# Fitting a minibinder to an Alteromonas EF-Tu domain protein

A tryptophan on a strand is the landmark of this site, which also offers nonpolar side chains and two neighbouring acidic residues. The target is a translation elongation factor EFTu/EF1A C-terminal domain-containing protein from Alteromonas, possibly just one domain of it.

Target sequence: MPVMRVLVTMVDFEFISFERLIEFGLHTVPKHQHSSYRSGIRPNHWVRENQYTVIGQIDFIDCDRLASGQSCKAICSFYAPKEDEKLFTPGFKWDIGEATKIIGYGKVVSE

Starting binder, 77 residues in three helices: SEEEEREERLRRDIESAKEQILQVARELVEEKGVPEEFLEDIEAQLEFVDKLLEQLDERLAKRNIVMIVAQLELAAQ

Modelled complex:
């Protein structure tokens, strides 16, 4: 893919992959605004006071679909700069969104 | 000053990256079957980058660009 070649000169971060067990929850919205989400989505994970995103695929554990106001346990497979891994400790909560709108939250499971 | 020159180069690099990101995102949608909603999401993130540049926060704008590029790379797989 030419993406790597053209944009590599901008990239100076070391990316790593890591997984966390999370609670993924959707905020309650009016019925006409409802969306449902399936396992495997890669929404925007906003961190450090919503200054930027990290990448994470959310694979649901105890449900097959998530609707407005619901939550479930999931494995989130993050791909992010190494310096961001330490944010994701038990109890850490962050905003999850699509484009410019926050749709819900993630929370690292305390166990 | 040296700081001002560095910030100017970074701003130019970010503007160039935005153009390349959009070109790649459109190609992914048109040629690789990536959903059009992906392009819409990329465009919205680039608008956020524009706001950061207006606030003279070039380092944070670069951070966002880096994450957008990573998103393109994953979508291309």
């Amino acid at each position: 893919m030419p993406v790597m070649r053209v944009l590599v000169t901008m990239v100076d971060f070391e990316f790593i992959s890591f997984e966390r067990l999370i609670e993924f929850g959707l905020h309650t919205v009016p019925k006409h605004q409802h969306s449902s989400y399936r396992s495997g989505i890669r929404p925007n994970h906003w961190v450090r006071e919503n200054q930027y995103t990290v990448i994470g695929q959310i694979d649901f554990i105890d449900c097959d679909r998530l609707a407005s106001g619901q939550s479930c346990k999931a494995i989130c497979s993050f791909y992010a700069p190494k310096e961001d891994e330490k944010l994701f400790t038990p109890g850490f909560k962050w905003d999850i969104g699509e484009a410019t709108k926050i749709i819900g939250y993630g929370k690292v499971v305390s166990e | 000053s040296e700081e001002e020159e560095r910030e100017e180069r970074l701003r130019r690099d970010i503007e160039s990256a935005k153009e390349q990101i959009l070109q790649v995102a459109r190609e992914l949608v048109e040629e690789k079957g990536v959903p059009e909603e992906f392009l819409e999401d990329i465009e919205a993130q680039l608008e956020f980058v524009d706001k950061l540049l207006e606030q003279l926060d070039e380092r944070l704008a670069k951070r966002n660009i880096v994450m957008i590029v990573a998103q393109l790379e994953l979508a291309a797989q």

All structures here, and the effect of every edit, are computed rather than measured. Each round edits the parent sequence, meaning the best binder so far, and is compared with it.

## Round 1: Q20F+K32R

Problem: Binder Gln20, on helix 1, touches target Val6, while loop residue Lys32 has no steady contact. Is Q20F+K32R likely to strengthen binding?

Solution: No, it probably weakens it, so the parent sequence stays. Phe20 only grazes Val6, and Arg32 gains nothing. Contacts with target Val3 and Met4 disappear, suggesting that the target's helix sits less snugly.

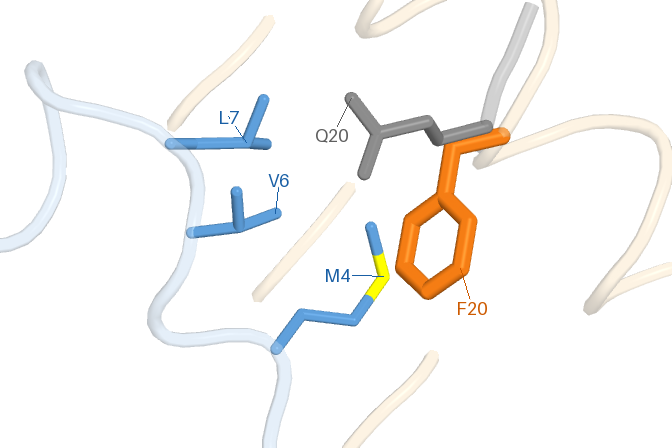
Q20F near target Met4, Val6 and Leu7, with the old side chain gray, the new one orange and target residues blue. In every panel, a dashed line is a polar contact in that particular model; the description keeps to bonds found in a majority of the models.

## Round 2: V66A+M67I

Problem: On binder helix 3, Val66 touches target Phe13 and Phe15, and Met67 meets Phe15, Thr53, Val54, Ile55 and Pro81. Does V66A+M67I change the binder's hold?

Solution: Yes, it is predicted to lose hold and is dropped. Ala66 loses Phe15, and Ile67 loses Val54 and Ile55. Despite gains elsewhere, the shorter side chains probably underfill this nonpolar patch.

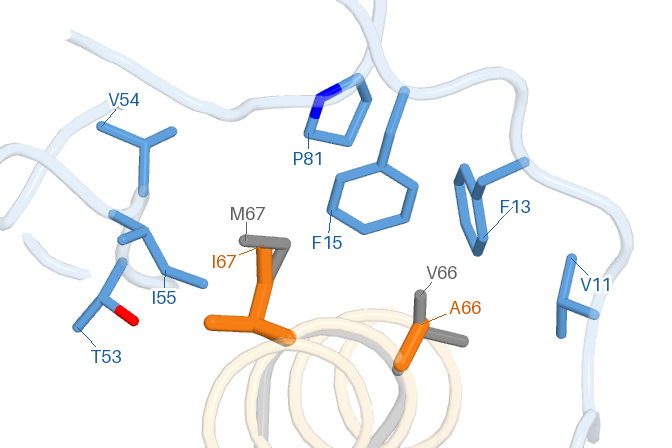
V66A+M67I beside target Phe13, Phe15, Val54 and Ile55.

## Round 3: Q20M+Q71N

Problem: Binder Gln20 touches target Val6, and Gln71, on helix 3, touches target Ile55. Could Q20M+Q71N weaken the interaction?

Solution: Yes, it likely does, and is set aside. Met20 adds target Val3 and Asn71 keeps Ile55, but binder Met67 loses target Thr53. These small shifts offer no clear explanation.

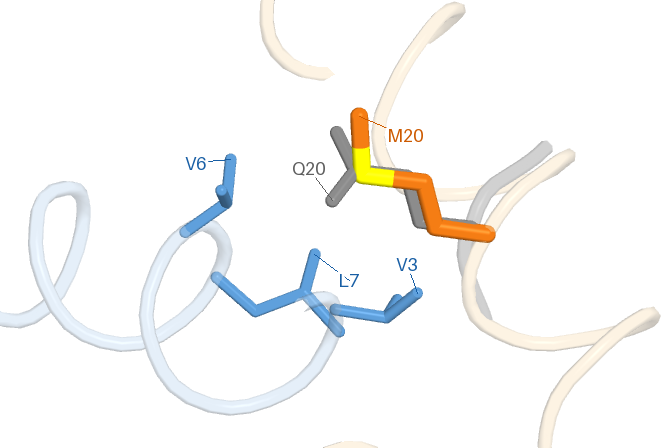
Q20M beside target Val3, Val6 and Leu7.

## Round 4: D41F+Q71D

Problem: Binder Asp41, on helix 2, hydrogen-bonds to target Asn44 and the Ala99 backbone, while Gln71 touches target Ile55. Is D41F+Q71D likely to strengthen binding?

Solution: No, it probably weakens it greatly and is discarded. The binder cannot be placed reliably. Phenylalanine cannot make those hydrogen bonds, and a charge beside Ile55 may be costly; either could be responsible.

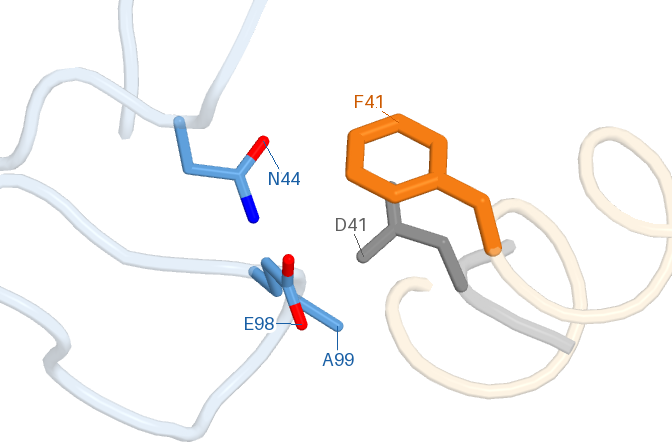
D41F near target Asn44, Glu98 and Ala99.

## Round 5: R63H

Problem: Binder Arg63, on helix 3, lies against target Phe13, Tyr52 and Pro81, hydrogen-bonds to Tyr52 and forms salt bridges with Glu83 and Asp84. Does swapping in R63H change the hold?

Solution: Yes, the predicted hold falls sharply, so the parent sequence stays. No dependable complex emerges. Histidine is shorter and mostly uncharged, so it probably cannot satisfy the acidic pair.

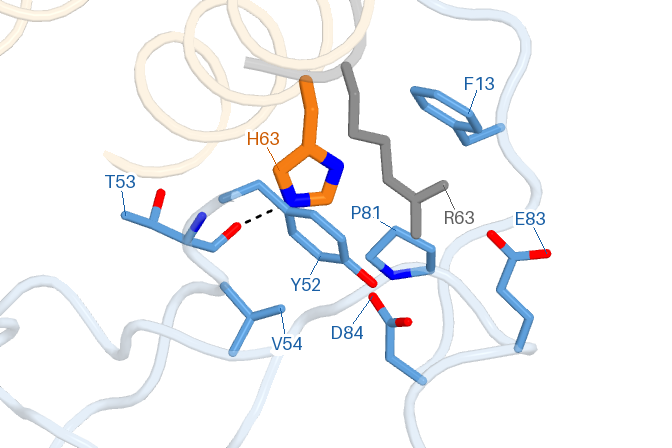
R63H among target Phe13, Tyr52, Glu83 and Asp84.

## Round 6: F48S

Problem: Binder Phe48, on helix 2, rests against target Trp46 and Gln51. Could F48S weaken the interaction?

Solution: Yes, likely by a lot, and it is dropped. The binder's position becomes uncertain. A small, polar serine presumably leaves the tryptophan without nonpolar cover.

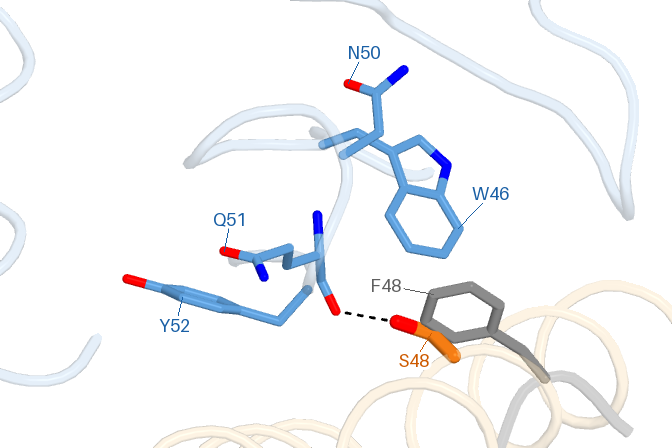
F48S beside target Trp46 and Gln51.

## Round 7: D13V+E73D

Problem: Binder Asp13, on helix 1, touches target Met10, and Glu73, on helix 3, touches target Met4. Is D13V+E73D likely to strengthen binding?

Solution: No, it is probably neutral, and is not kept. Val13 still meets Met10, the shorter Asp73 only brushes Met4, and binder Gln20 loses target Val6. These contacts may matter little, or the edits may offset each other.

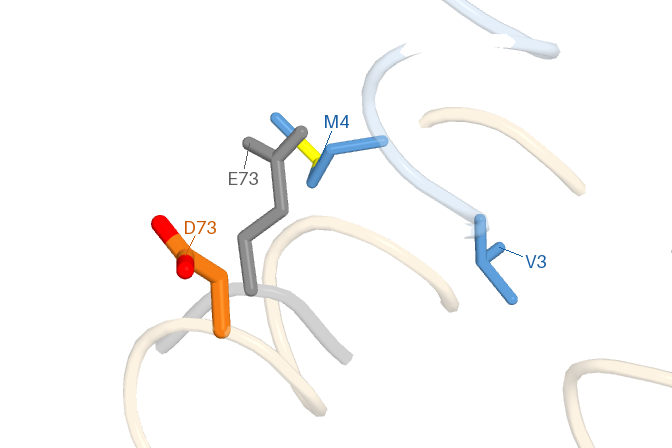
E73D near target Val3 and Met4.

## Round 8: L28D+F48L

Problem: Binder Leu28, on helix 1, has no steady target contact, while Phe48 meets target Trp46 and Gln51. With L28D+F48L, does the binder hold on any differently?

Solution: Yes, it is expected to hold far less well and is discarded. Leu48 keeps both partners and Asp28 has none, while helix 3 contacts rearrange. Aspartate, a poor helix former, may unsettle the binder's fold, though neither edit is tested alone.

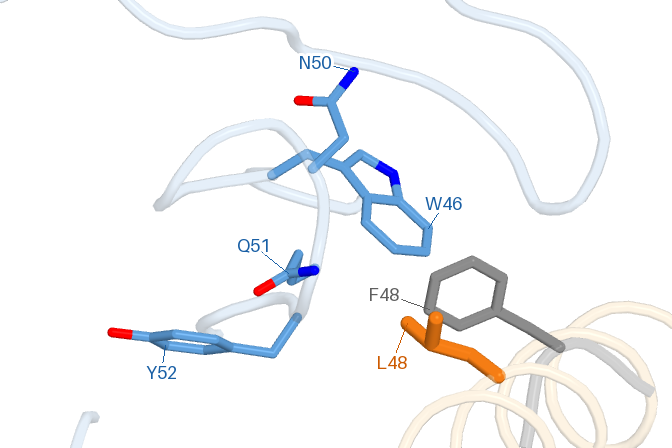
F48L beside target Trp46 and Gln51.

## Round 9: R63Y

Problem: Binder Arg63 lies against target Phe13 and Tyr52 and pairs with Glu83 and Asp84. Could R63Y weaken the interaction?

Solution: Yes, it likely weakens it severely, so the parent sequence stays. The modelled complex is unreliable. A ring might suit the aromatic neighbours but cannot form salt bridges, again pointing to arginine's charge and reach.

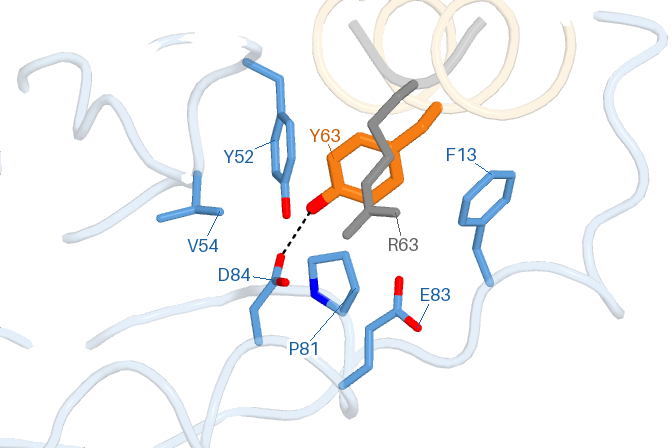
R63Y among target Phe13, Tyr52, Glu83 and Asp84.

## Round 10: K51R+R59Y

Problem: Neither binder Lys51, on helix 2, nor Arg59, on helix 3, steadily touches the target. Is K51R+R59Y likely to strengthen binding?

Solution: Yes, likely, and it becomes the parent sequence. Tyr59 leans against target Phe13 and hydrogen-bonds to Glu83, while Arg51 makes no lasting contact. Binder Ile65 and Val66 gain target Met10, although Asp41 loses its hydrogen bonds. Tyrosine's ring and hydroxyl plausibly suit this mixed surface, but the edits are not separated.

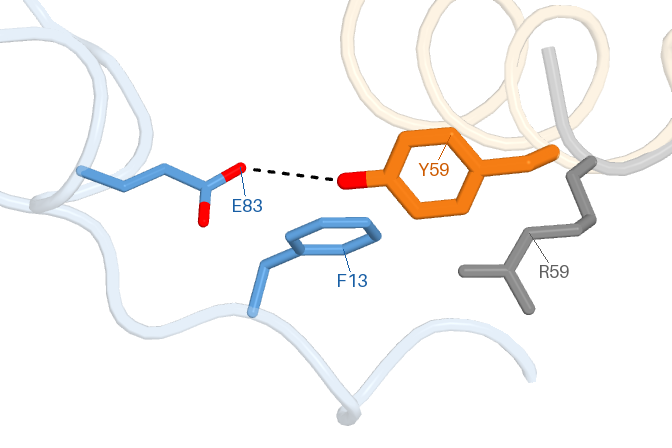
R59Y beside target Phe13 and Glu83.

## Round 11: Q20W+V66F

Problem: Binder Gln20 touches target Val6, and Val66 sits among target Met10, Phe13 and Phe15. Does swapping in Q20W+V66F change the hold?

Solution: Yes, the computed hold is far weaker, and the pair is dropped. No trustworthy arrangement is found. Phenylalanine may overfill the space at 66, though Trp20 could contribute too.

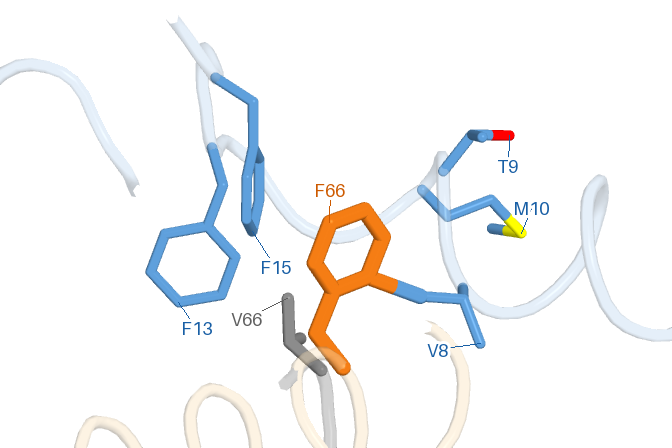
V66F among target Met10, Phe13 and Phe15.

## Round 12: Q45L

Problem: Binder Gln45, on helix 2, hydrogen-bonds to target Asn44 and touches Ala99. Could Q45L weaken the interaction?

Solution: Unlikely; it should strengthen it, and it joins the parent sequence. Leu45 nestles against target Asn44, Trp46 and Ala99. Binder Gln71 now hydrogen-bonds to Asn44, and binder Asn64 to the target's Thr53 backbone. Covering the tryptophan probably pays, especially as Asn44 finds another polar partner.

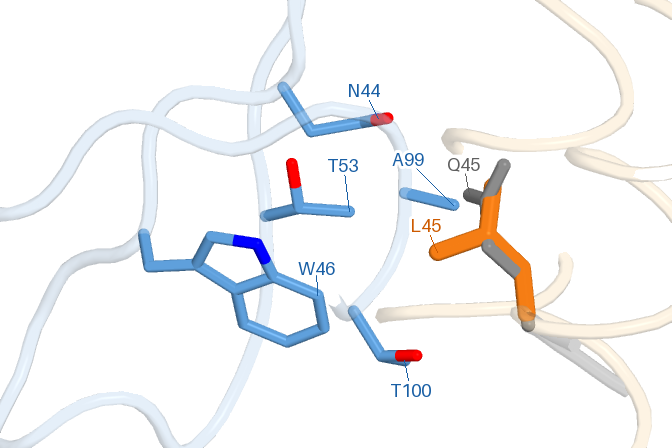
Q45L beside target Asn44, Trp46 and Ala99.

## Round 13: R63H+M67T

Problem: Binder Arg63 pairs with target Glu83 and Asp84, and Met67 fills the patch around target Phe15 and Ile55. Is R63H+M67T likely to strengthen binding?

Solution: No, it probably weakens it greatly and is discarded. The binder's placement is doubtful. R63H alone did the same earlier, so threonine's share is unknown.

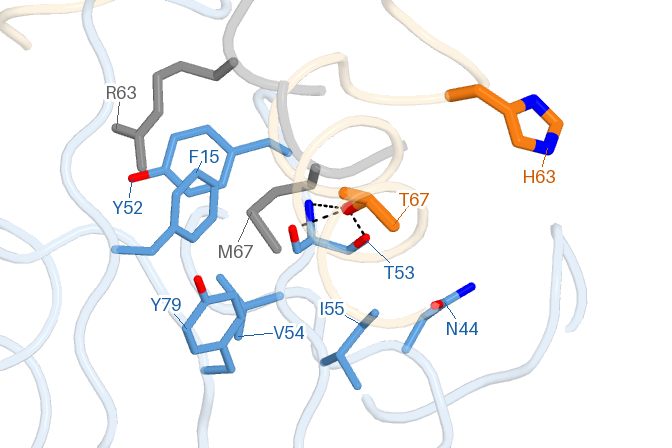
R63H+M67T near target Phe15, Tyr52 and Ile55.

## Round 14: F48V+L52W

Problem: On binder helix 2, Phe48 now touches target Trp46, Gln51 and Thr100, while Leu52 just brushes Gln51. With F48V+L52W, does the binder hold on any differently?

Solution: Yes, it is predicted to hold on better and becomes the parent sequence. Val48 keeps only Trp46, while Trp52 lies against Gln51 and hydrogen-bonds to its backbone. Binder Ala17 gains target Met10, though Asn64 loses its bond to target Thr53. Valine may preserve nonpolar cover while making room for tryptophan one turn along, so credit goes to the pair.

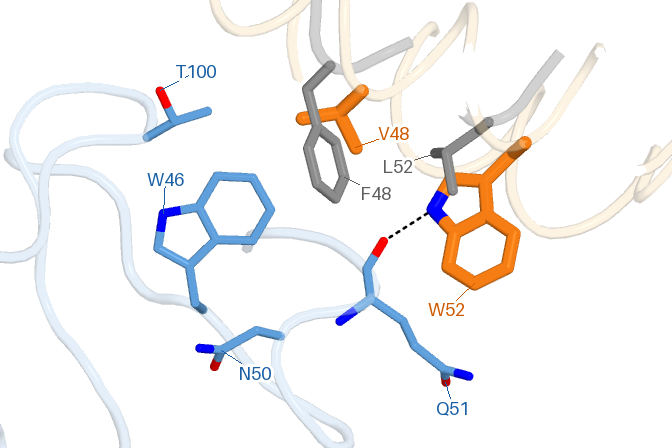
F48V+L52W beside target Trp46, Gln51 and Thr100.

## Round 15: D13V+Q20Y

Problem: Binder Asp13 touches target Met10, and Gln20 touches target Val6. Could D13V+Q20Y weaken the interaction?

Solution: Unlikely; it should stay similar, so the parent sequence remains. Val13 keeps Met10, and Tyr20 trades Val6 for target Val3 and Leu7. Binder Ala17, Val24 and Glu73 lose their contacts, so gains and losses may cancel.

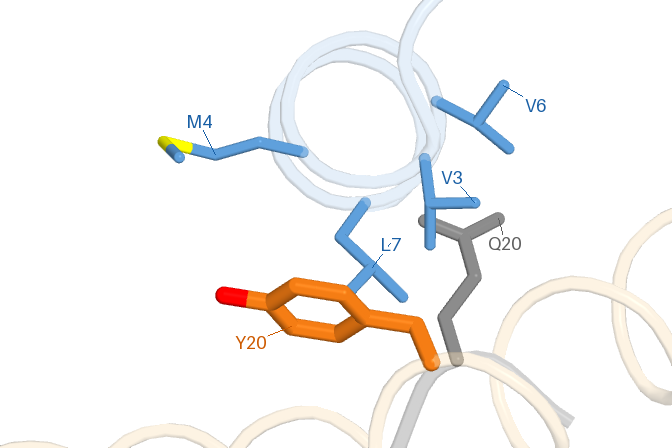
Q20Y near target Val3, Val6 and Leu7.

## Round 16: L45M+M67L

Problem: Binder Leu45 meets target Asn44, Trp46 and Ala99, while Met67 meets target Phe15, Thr53, Val54, Ile55 and Pro81. Is L45M+M67L likely to strengthen binding?

Solution: No, it probably weakens it greatly and is dropped. Both positions keep all their partners, so the contacts do not explain this. Branched leucine may fit less well than flexible methionine at 67, but Met45 could also be responsible.

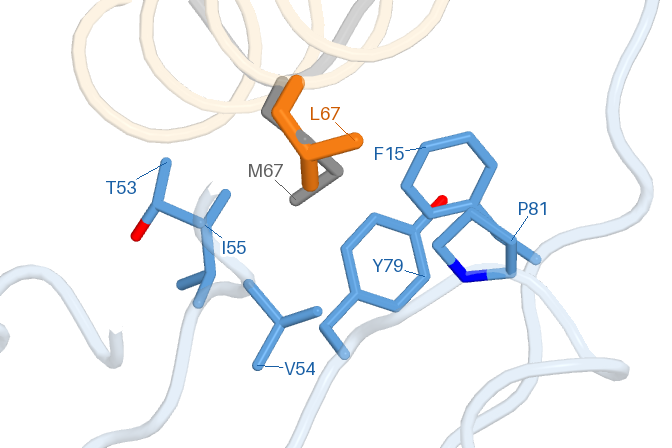
M67L among target Phe15, Thr53, Val54, Ile55 and Pro81.

## Round 17: A44V+E73R

Problem: Binder Ala44, on helix 2, skims target Ala99 and Thr100, and Glu73 touches target Met4. Does swapping in A44V+E73R change the hold?

Solution: Yes, the predicted hold drops steeply, so the parent sequence stays. Val44 presses against Ala99, Arg73 keeps Met4, and binder Ala17 loses target Met10. Crowding at 44 or charge reversal at 73 might matter, but the contacts leave the cause open.

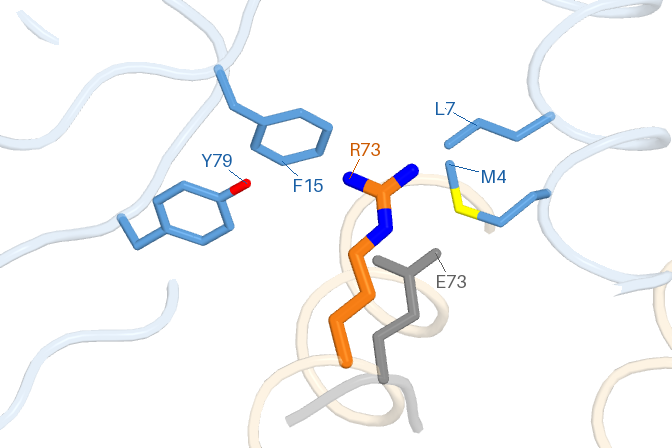
E73R near target Met4, Leu7, Phe15 and Tyr79.

## The final design

The best design carries Q45L+F48V+K51R+L52W+R59Y. It is predicted to bind far better than the starting binder, with a confidently modelled interface.

Final sequence: SEEEEREERLRRDIESAKEQILQVARELVEEKGVPEEFLEDIEALLEVVDRWLEQLDEYLAKRNIVMIVAQLELAAQ

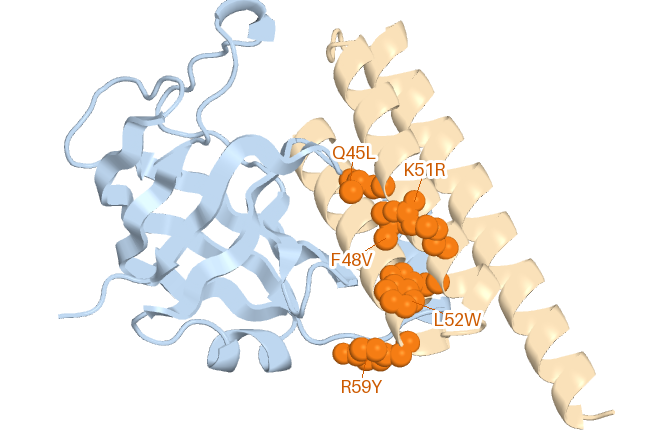
The whole final complex, with the target pale blue, the binder pale orange and side chains that differ from the start as orange spheres.

## What this target wants

On binder helix 3, the predictions favor arginine at 63, long and positive enough to reach target Glu83 and Asp84, with tyrosine at 59 bridging target Phe13 and Glu83. They also favor compact valine at 66 and flexible methionine at 67 for the nonpolar patch around target Phe15, although those positions were only changed alongside other edits.

On helix 2, they favor nonpolar cover for target Trp46, from leucine at 45 and valine at 48, the latter paired with tryptophan at 52 against target Gln51. Helix 1 lines the target's Val3 to Met10 stretch, where edits bring no predicted gain.

The clearest things to avoid, by these predictions, are histidine or tyrosine at binder position 63 and serine at 48. Paired edits also counsel caution about resizing 66, replacing Met67, or putting aspartate at 28, even though that position has no steady target contact.